Substitutions in a minibinder against a bacterial SCP2 domain protein

The target was an SCP2 domain-containing protein from Pseudomonadota, possibly a single domain of a longer chain. Its site was a largely helical surface, with hydrophobic side chains, several basic residues and a loop tryptophan.

Target sequence: MIEKLPELVNNNEALIRRGRWLNDVFLVEVGEIQYLVHVAAGRVECVETGPFVMPSWTFAIRGSEATWTRFWQSVPAPGDNDLFALRKTGEMTIEGNLKPFMANLIYVKEVLAMPRLLDDKT

Starting minibinder, 68 residues: SKENERVKIIEESVKIAKKIMREMKGTDKEIAEAQFKAFKKYLEDNGLEEFQDDEELRVLAKFLVDLN

Here is the predicted structure of the unmutated complex.
């Protein structure tokens, strides 16, 4: 899912433009698997898959495999479609330096929703 | 940088929302609505107009106030 982000994001010029001021590495945790998502001017340059030893990232978004499965459905249920709602219920955590995350909220939400486009092929 | 400018705009919107929380009397829903409206207006006045979904903005405004 997260491994496909360069392909999914970098072919979407509107999404790249929305994140054009983000230049950071953020961590996504899906159950026991960690990913480092490298962003340069709104493009996802690469995704590294864990395990990591002392990784460097600016902010992290963590959830169980079950939580991410509900979030990535083609049409998620209300409450499962929104990272902020999932964070409020404790099903996701958002931590680290939250200023770049706050400055690019819609971009990050849309990037993390891109794997929904893959759902119909499984 | 543009990222820093966006952060400053968002930080100021949070200050406005916290001022509403301190000064406004009302139910939690009334205060949350006032915070959302002030947050949205401040973003619009400062050129952050990419937030087109009011429901997303309501959740965001609450998230940012709770975070700070």
């Amino acid at each position: 899912m997260i491994e496909k982000l360069p392909e999914l994001v970098n072919n979407n010029e509107a999404l790249i433009r929305r994140g054009r001021w983000l230049n950071d590495v953020f961590l996504v945790e899906v159950g026991e698997i960690q990913y480092l998502v490298h962003v340069a001017a709104g493009r996802v340059e690469c995704v590294e898959t864990g395990p990591f030893v002392m990784p460097s990232w600016t902010f992290a978004i963590r959830g169980s495999e079950a939580t991410w499965t509900r979030f990535w459905q083609s049409v998620p249920a209300p409450g499962d479609n929104d990272l902020f709602a999932l964070r409020k219920t404790g099903e996701m955590t958002i931590e680290g330096n939250l200023k770049p995350f706050m400055a690019n909220l819609i971009y990050v939400k849309e990037v993390l929703a891109m794997p929904r486009l893959l759902d119909d092929k499984t | 940088s543009k990222e820093n400018e966006r952060v400053k705009i968002i930080e100021e919107s949070v200050k406005i929302a916290k001022k509403i929380m301190r000064e406004m009397k009302g139910t939690d829903k009334e205060i949350a609505e006032a915070q959302f409206k002030a947050f949205k207006k401040y973003l619009e006045d400062n050129g952050l107009e990419e937030f087109q979904d009011d429901e997303e903005l309501r959740v965001l405004a609450k998230f940012l106030v709770d975070l700070n």

Every structure and outcome here reflects a computed view of the interface, and none was measured in a lab. Each variant was made from the baseline, the best design up to that point, and compared with it. Substitutions always refer to the binder and were carried forward only where stated.

E3F replaced a glutamate in helix 1 of the starting design, which had no reliable placement on the target and so no assignable contacts. The substitution was predicted to be unfavorable for binding. The variant's placement was also uncertain, leaving the result unexplained.

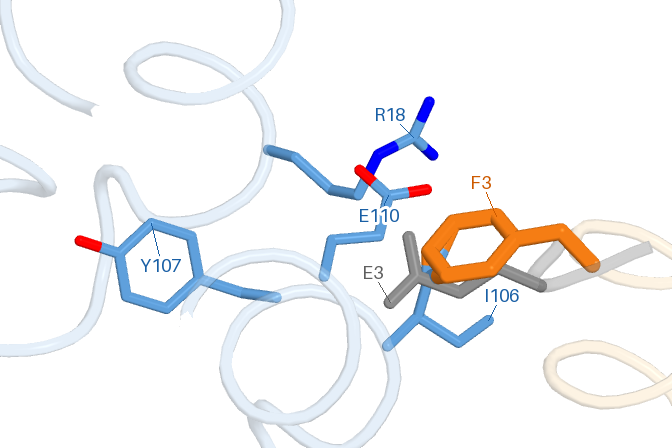
E3F near target R18, I106, Y107 and E110, with the old binder overlaid on the new pose, the old side chain gray, the new one orange and target residues blue. Here and below, any dashes link polar atoms that lie close in one sampled model; the description keeps to bonds found in a majority of the models.

R6M and E50K changed a helix 1 arginine and a loop glutamate, again without known partners. Honestly, this mutant looked like a step backward in the prediction. No dependable pose emerged, and neither substitution could be singled out.

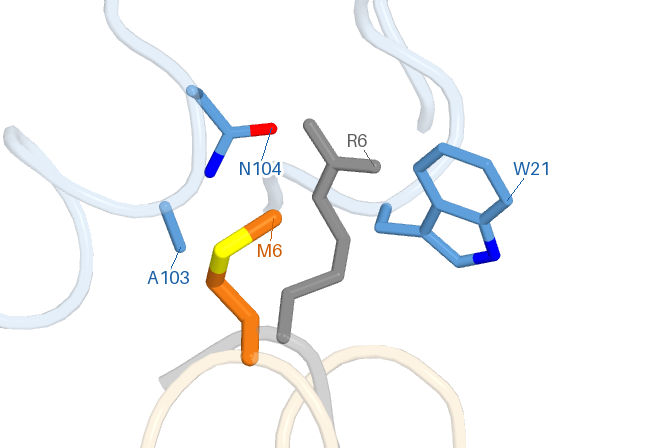
R6M beside target W21, A103 and N104.

I10V trimmed a methyl group from a helix 1 isoleucine whose contacts were likewise unknown. The predicted change in binding was a large increase, and the variant became the baseline. The binder now had a defined pose, with V10 against target M102 and A103. A compact hydrophobic residue plausibly suited that nonpolar patch, although the contacts did not explain why one methyl group mattered so much.

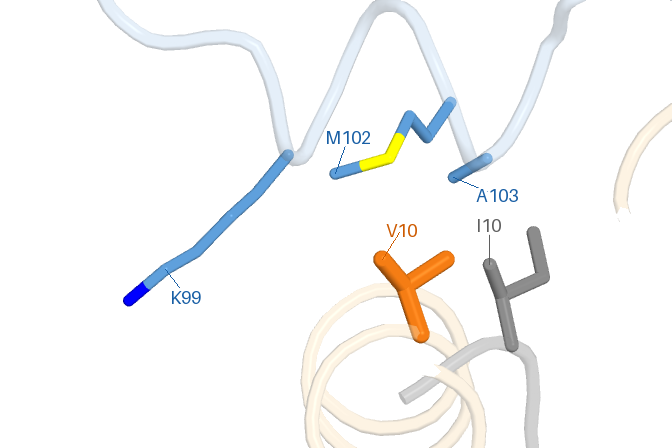
I10V with target K99, M102 and A103.

L67M exchanged a helix 3 leucine that only grazed target R87. It was predicted to be favorable for binding and was kept. The more flexible methionine made similarly slight contact with that arginine, so the gain had no evident structural cause.

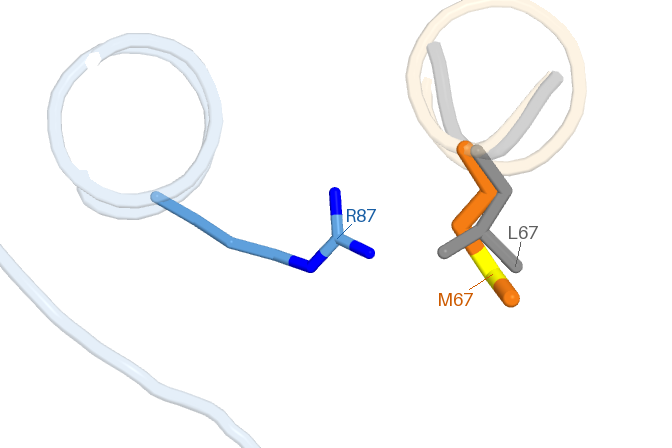
L67M next to target R87.

V10Y and E55V altered the valine on target M102 and A103, along with a helix 3 glutamate that formed a salt bridge with target R18 and lay against target I106. As modelled, the mutant looked like a long step backward. The binder could no longer be placed with confidence. Tyrosine may have crowded the patch, and valine could not pair with arginine, but the two effects were not separated.

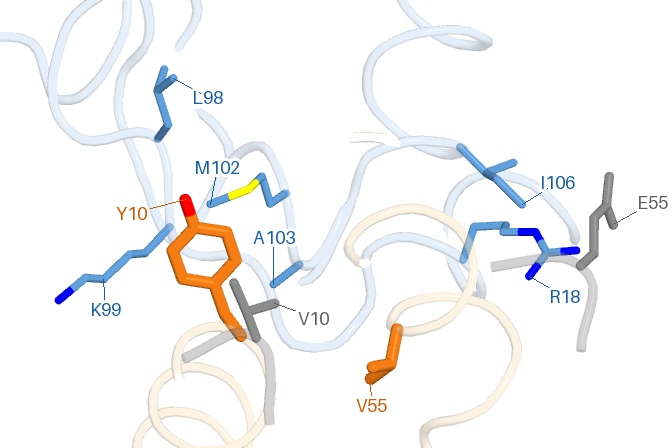
V10Y and E55V overlaid on the earlier pose, with target R18, K99, M102, A103 and I106.

F51L and E56D changed a loop phenylalanine resting on target W21 and a helix 3 glutamate that paired with target R18 and touched target I106. Computed binding showed a large decrease. The pose shifted, putting L51 on target M102 and D56 in a salt bridge with target K99. Binder E3 lost its contact with target W21 and its bond to the target N23 backbone, while binder D53 parted from target R18. Either substitution might have loosened the original arrangement.

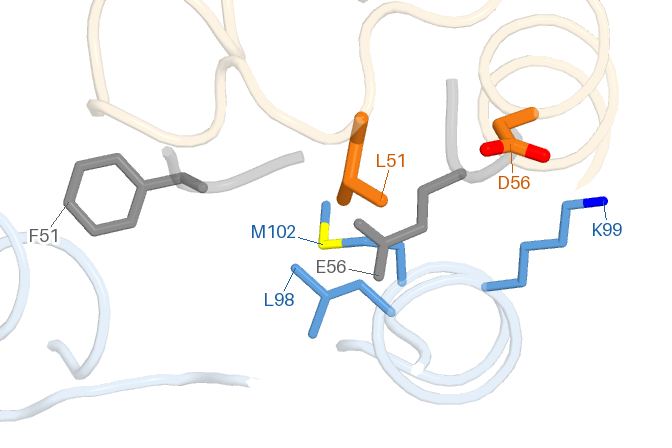
E56D and F51L with target L98, K99 and M102, the old binder overlaid on the new pose.

E50W replaced a loop glutamate that lightly brushed target R20 and W21. It was predicted to be strongly unfavorable for binding. The new tryptophan lay against target W21, but binder F51 lost that contact, E3 lost its bond to the target N23 backbone, and L60 left target M102. Binder Q52 reached target R18 and binder K62 paired with target D82, while E55 approached the like charge of target E110. The bulky ring probably displaced better interactions than it supplied.

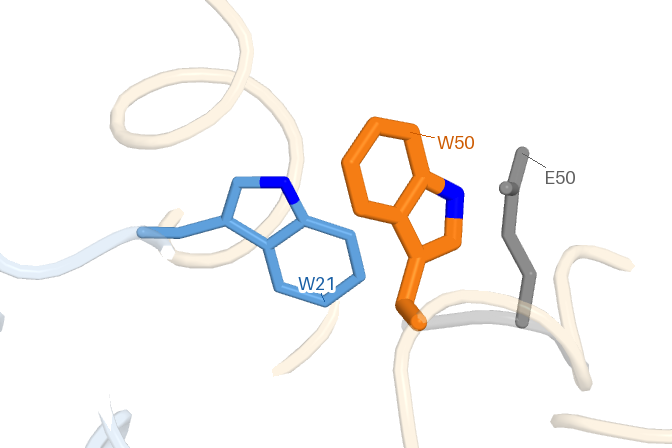
E50W beside target W21.

E3G removed a side chain that, in this baseline, lay on target W21 and hydrogen-bonded to both the backbone and side chain of target N23. The mutant looked like a major setback for predicted binding. Glycine kept only a trace of contact with the tryptophan, and binder F63 lost target L105. The missing hydrogen bonds were a likely cause, perhaps compounded by glycine's tendency to weaken helices.

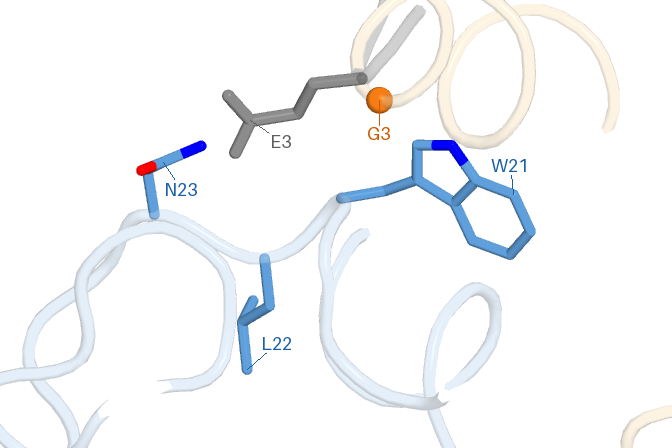
E3G with target W21, L22 and N23.

L64A shortened a helix 3 leucine that had only marginal contact with target M102. The expected change in binding was a large decrease. Alanine had no consistent target partner, and the salt bridge from binder D53 to target R18 disappeared. So little direct contact was lost that the leucine may have served mainly to support the binder's own fold.

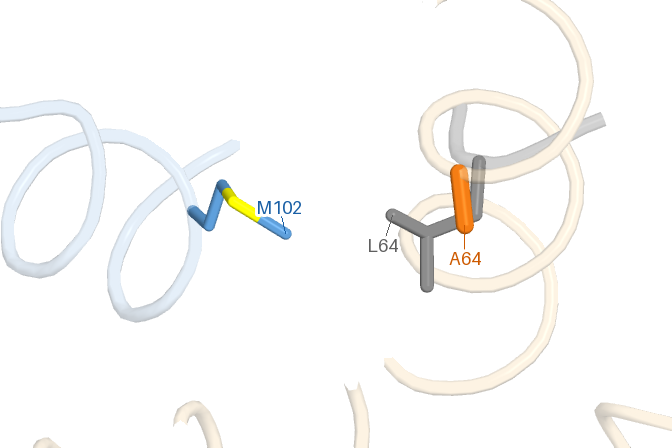
L64A near target M102.

R6N replaced an arginine that lay against target W21 and A103 and hydrogen-bonded to target N104 and the A103 backbone. It was computed to be highly unfavorable for binding. No trustworthy pose remained. Asparagine was probably too short to provide both the packing and the hydrogen bonds.

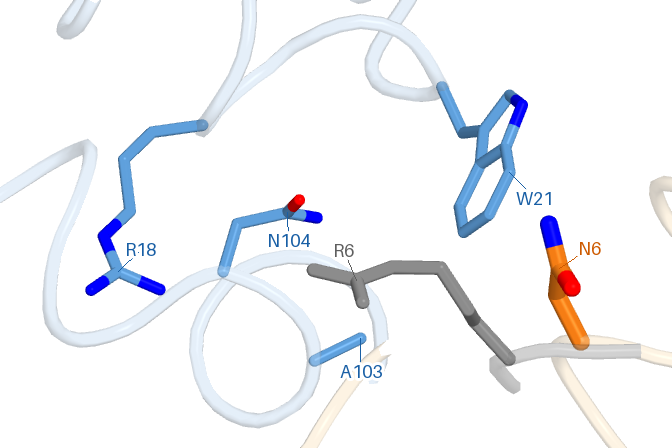
R6N overlaid on the earlier pose, with target R18, W21, A103 and N104.

F51L and Q52F changed neighboring loop residues, the first resting on target W21 and the second hydrogen-bonded to the backbone of target A103. This mutant looked like an improvement in predicted binding, and both substitutions joined the baseline. L51 kept the tryptophan contact, while F52 traded the hydrogen bond for packing against the alanine. Added nonpolar burial may have helped, though neither substitution was tested alone.

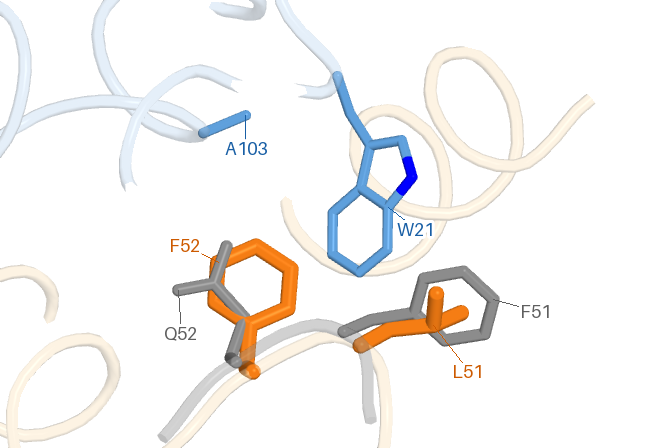
F51L and Q52F with target W21 and A103.

V10I and V59A altered the valine on target M102 and A103 and a helix 3 valine touching target F84, L105 and I106. Predicted binding showed essentially no change, and the baseline stayed. I10 additionally reached target K99, whereas A59 lost target F84. Binder E56 also left target I106, and E55 neared target E110. Gains and losses may have cancelled, and isoleucine evidently could fit at position 10 in this setting.

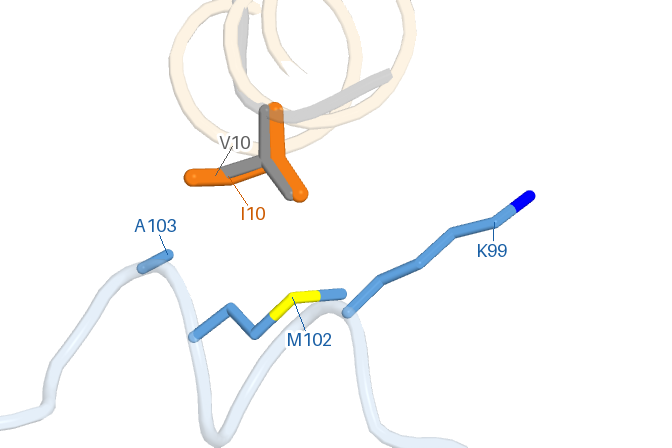
V10I with target K99, M102 and A103.

E3D shortened the glutamate that engaged target W21 and N23 while keeping its charge. It was predicted to be unfavorable for binding. Aspartate only skimmed those residues and made neither hydrogen bond, suggesting that charge could not make up for lost reach.

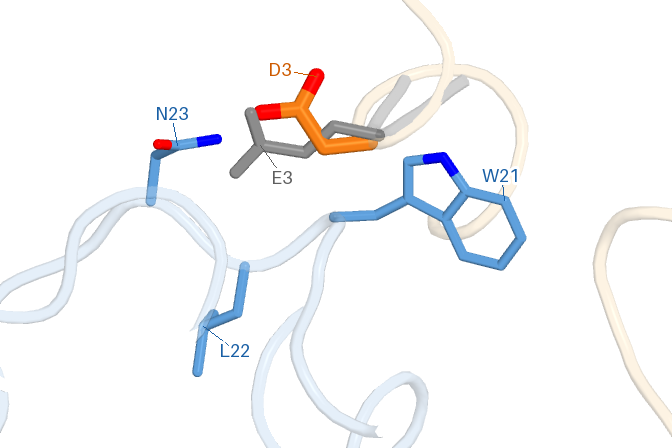
E3D beside target W21, L22 and N23.

F63I and L64V changed a helix 3 phenylalanine nestled among target F84, F101, M102 and L105, and the leucine at the edge of target M102. Honestly, the modelled mutant looked like a step backward. I63 lost target F101, while V64 remained peripheral. Binder M67 gained target F84 as V59 lost it, V14 left target M102, and E3 lost its bond to the target N23 side chain. Poorer filling of the hydrophobic patch was plausible, with either substitution possibly contributing.

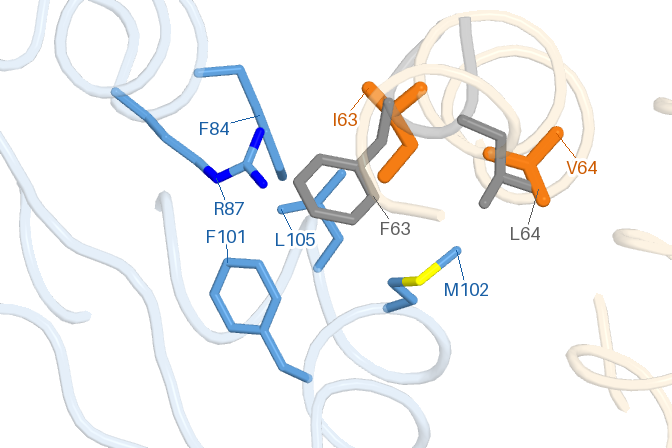
F63I and L64V with target F84, R87, F101, M102 and L105.

E55D shortened the glutamate that paired with target R18 and leaned on target I106. There was little or no change in computed binding, and it was not kept. Aspartate lost the salt bridge and scarcely reached the isoleucine. Binder D53 also paired with that arginine, which may have made the loss tolerable.

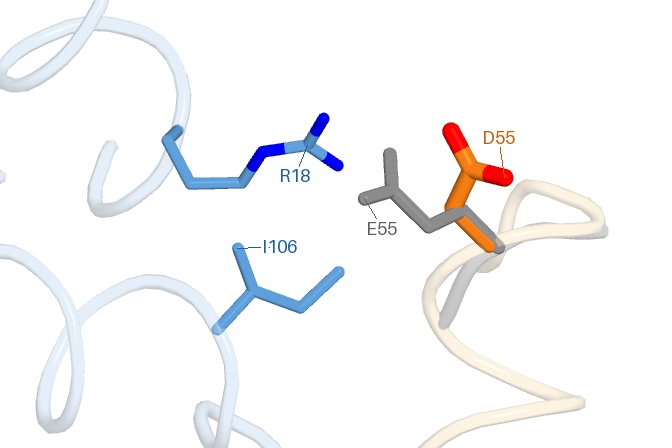
E55D with target R18 and I106.

E11A and L51R replaced a helix 1 glutamate that packed and formed a salt bridge with target K99, and the leucine on target W21. Together they were predicted to be unfavorable for binding. Both new residues made only glancing contact with those partners, although binder V10 picked up the lysine. Binder E3 lost its bonds to target N23 and neared the like-charged target D24, and binder D66 lost its salt bridge with target K88. Weaker charge pairing, poorer packing on the tryptophan or both could have been responsible.

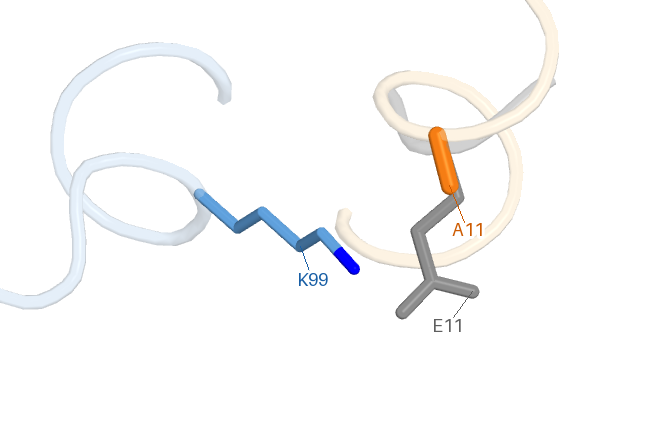
E11A next to target K99.

F63I, this time alone, replaced the ring that contacted target F84, F101, M102 and L105. The mutant looked like a setback for expected binding. Isoleucine retained only target F84 and L105. Binder M67 again gained target F84, but binder V14, V59 and L60 lost target M102, F84 and L105, respectively. The broad aromatic ring apparently filled the patch better and helped seat its neighbors.

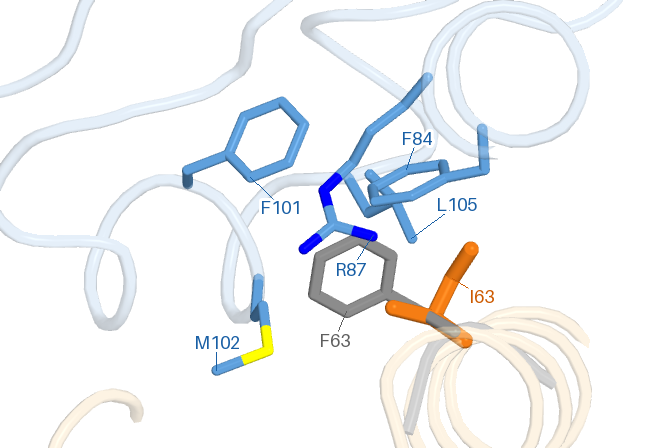
F63I among target F84, R87, F101, M102 and L105.

E3Q and V10I changed the glutamate on target W21 and N23 and the valine on target M102 and A103. Predicted binding was about unchanged, and the baseline stayed. Q3 kept both hydrogen bonds and packed against target N23 instead of W21, while I10 again added target K99. Length and hydrogen bonding thus seemed more important than charge at position 3, although E3Q was not tested alone.

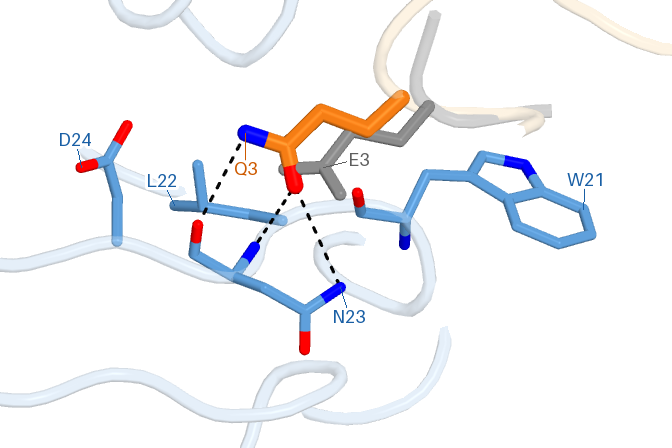
E3Q with target W21, L22, N23 and D24.

The best design overall carried I10V, F51L, Q52F and L67M. It had a confidently modelled interface and was predicted to bind far better than the start.

Final sequence: SKENERVKIVEESVKIAKKIMREMKGTDKEIAEAQFKAFKKYLEDNGLEELFDDEELRVLAKFLVDMN

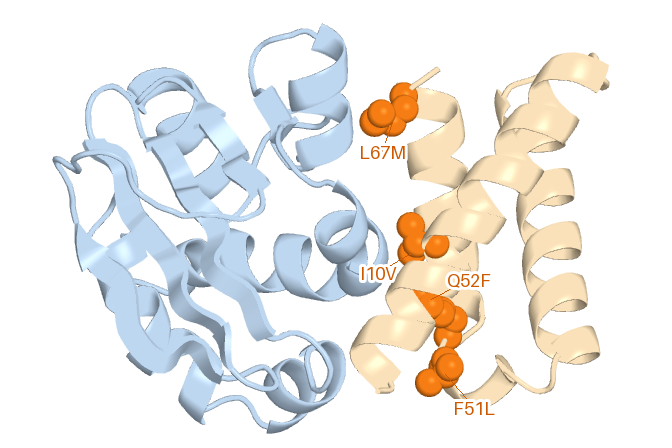
The final complex, with the target pale blue, the binder pale orange and side chains that differ from the start as orange spheres.

The predictions favored a binder that covered the target's hydrophobic patch from two helices. Helix 3 supplied an aromatic F63, supported by aliphatic V59 and L60, across target F84, F101, M102, L105 and I106. Helix 1 supplied V14 on target M102 and a compact aliphatic residue at position 10 on target M102 and A103, with valine retained and isoleucine tolerated in later combinations. Hydrophobic loop residues at binder positions 51 and 52 covered target W21 and A103.

Around that core, the predictions favored long polar side chains: glutamate or perhaps glutamine at binder position 3 for target N23, and arginine at position 6 for target W21 and the A103 backbone. Binder acids met the basic rim, with E11 at target K99, D53 and E55 at target R18, and D66 at target K88, and position 55 also accepted aspartate. The predictions disfavored shortening binder residues 3 or 6, removing the ring at 63, cutting 64 down to alanine or placing tryptophan at 50. Tyrosine at 10 and arginine at 51 were also suspect, though each appeared only alongside another substitution.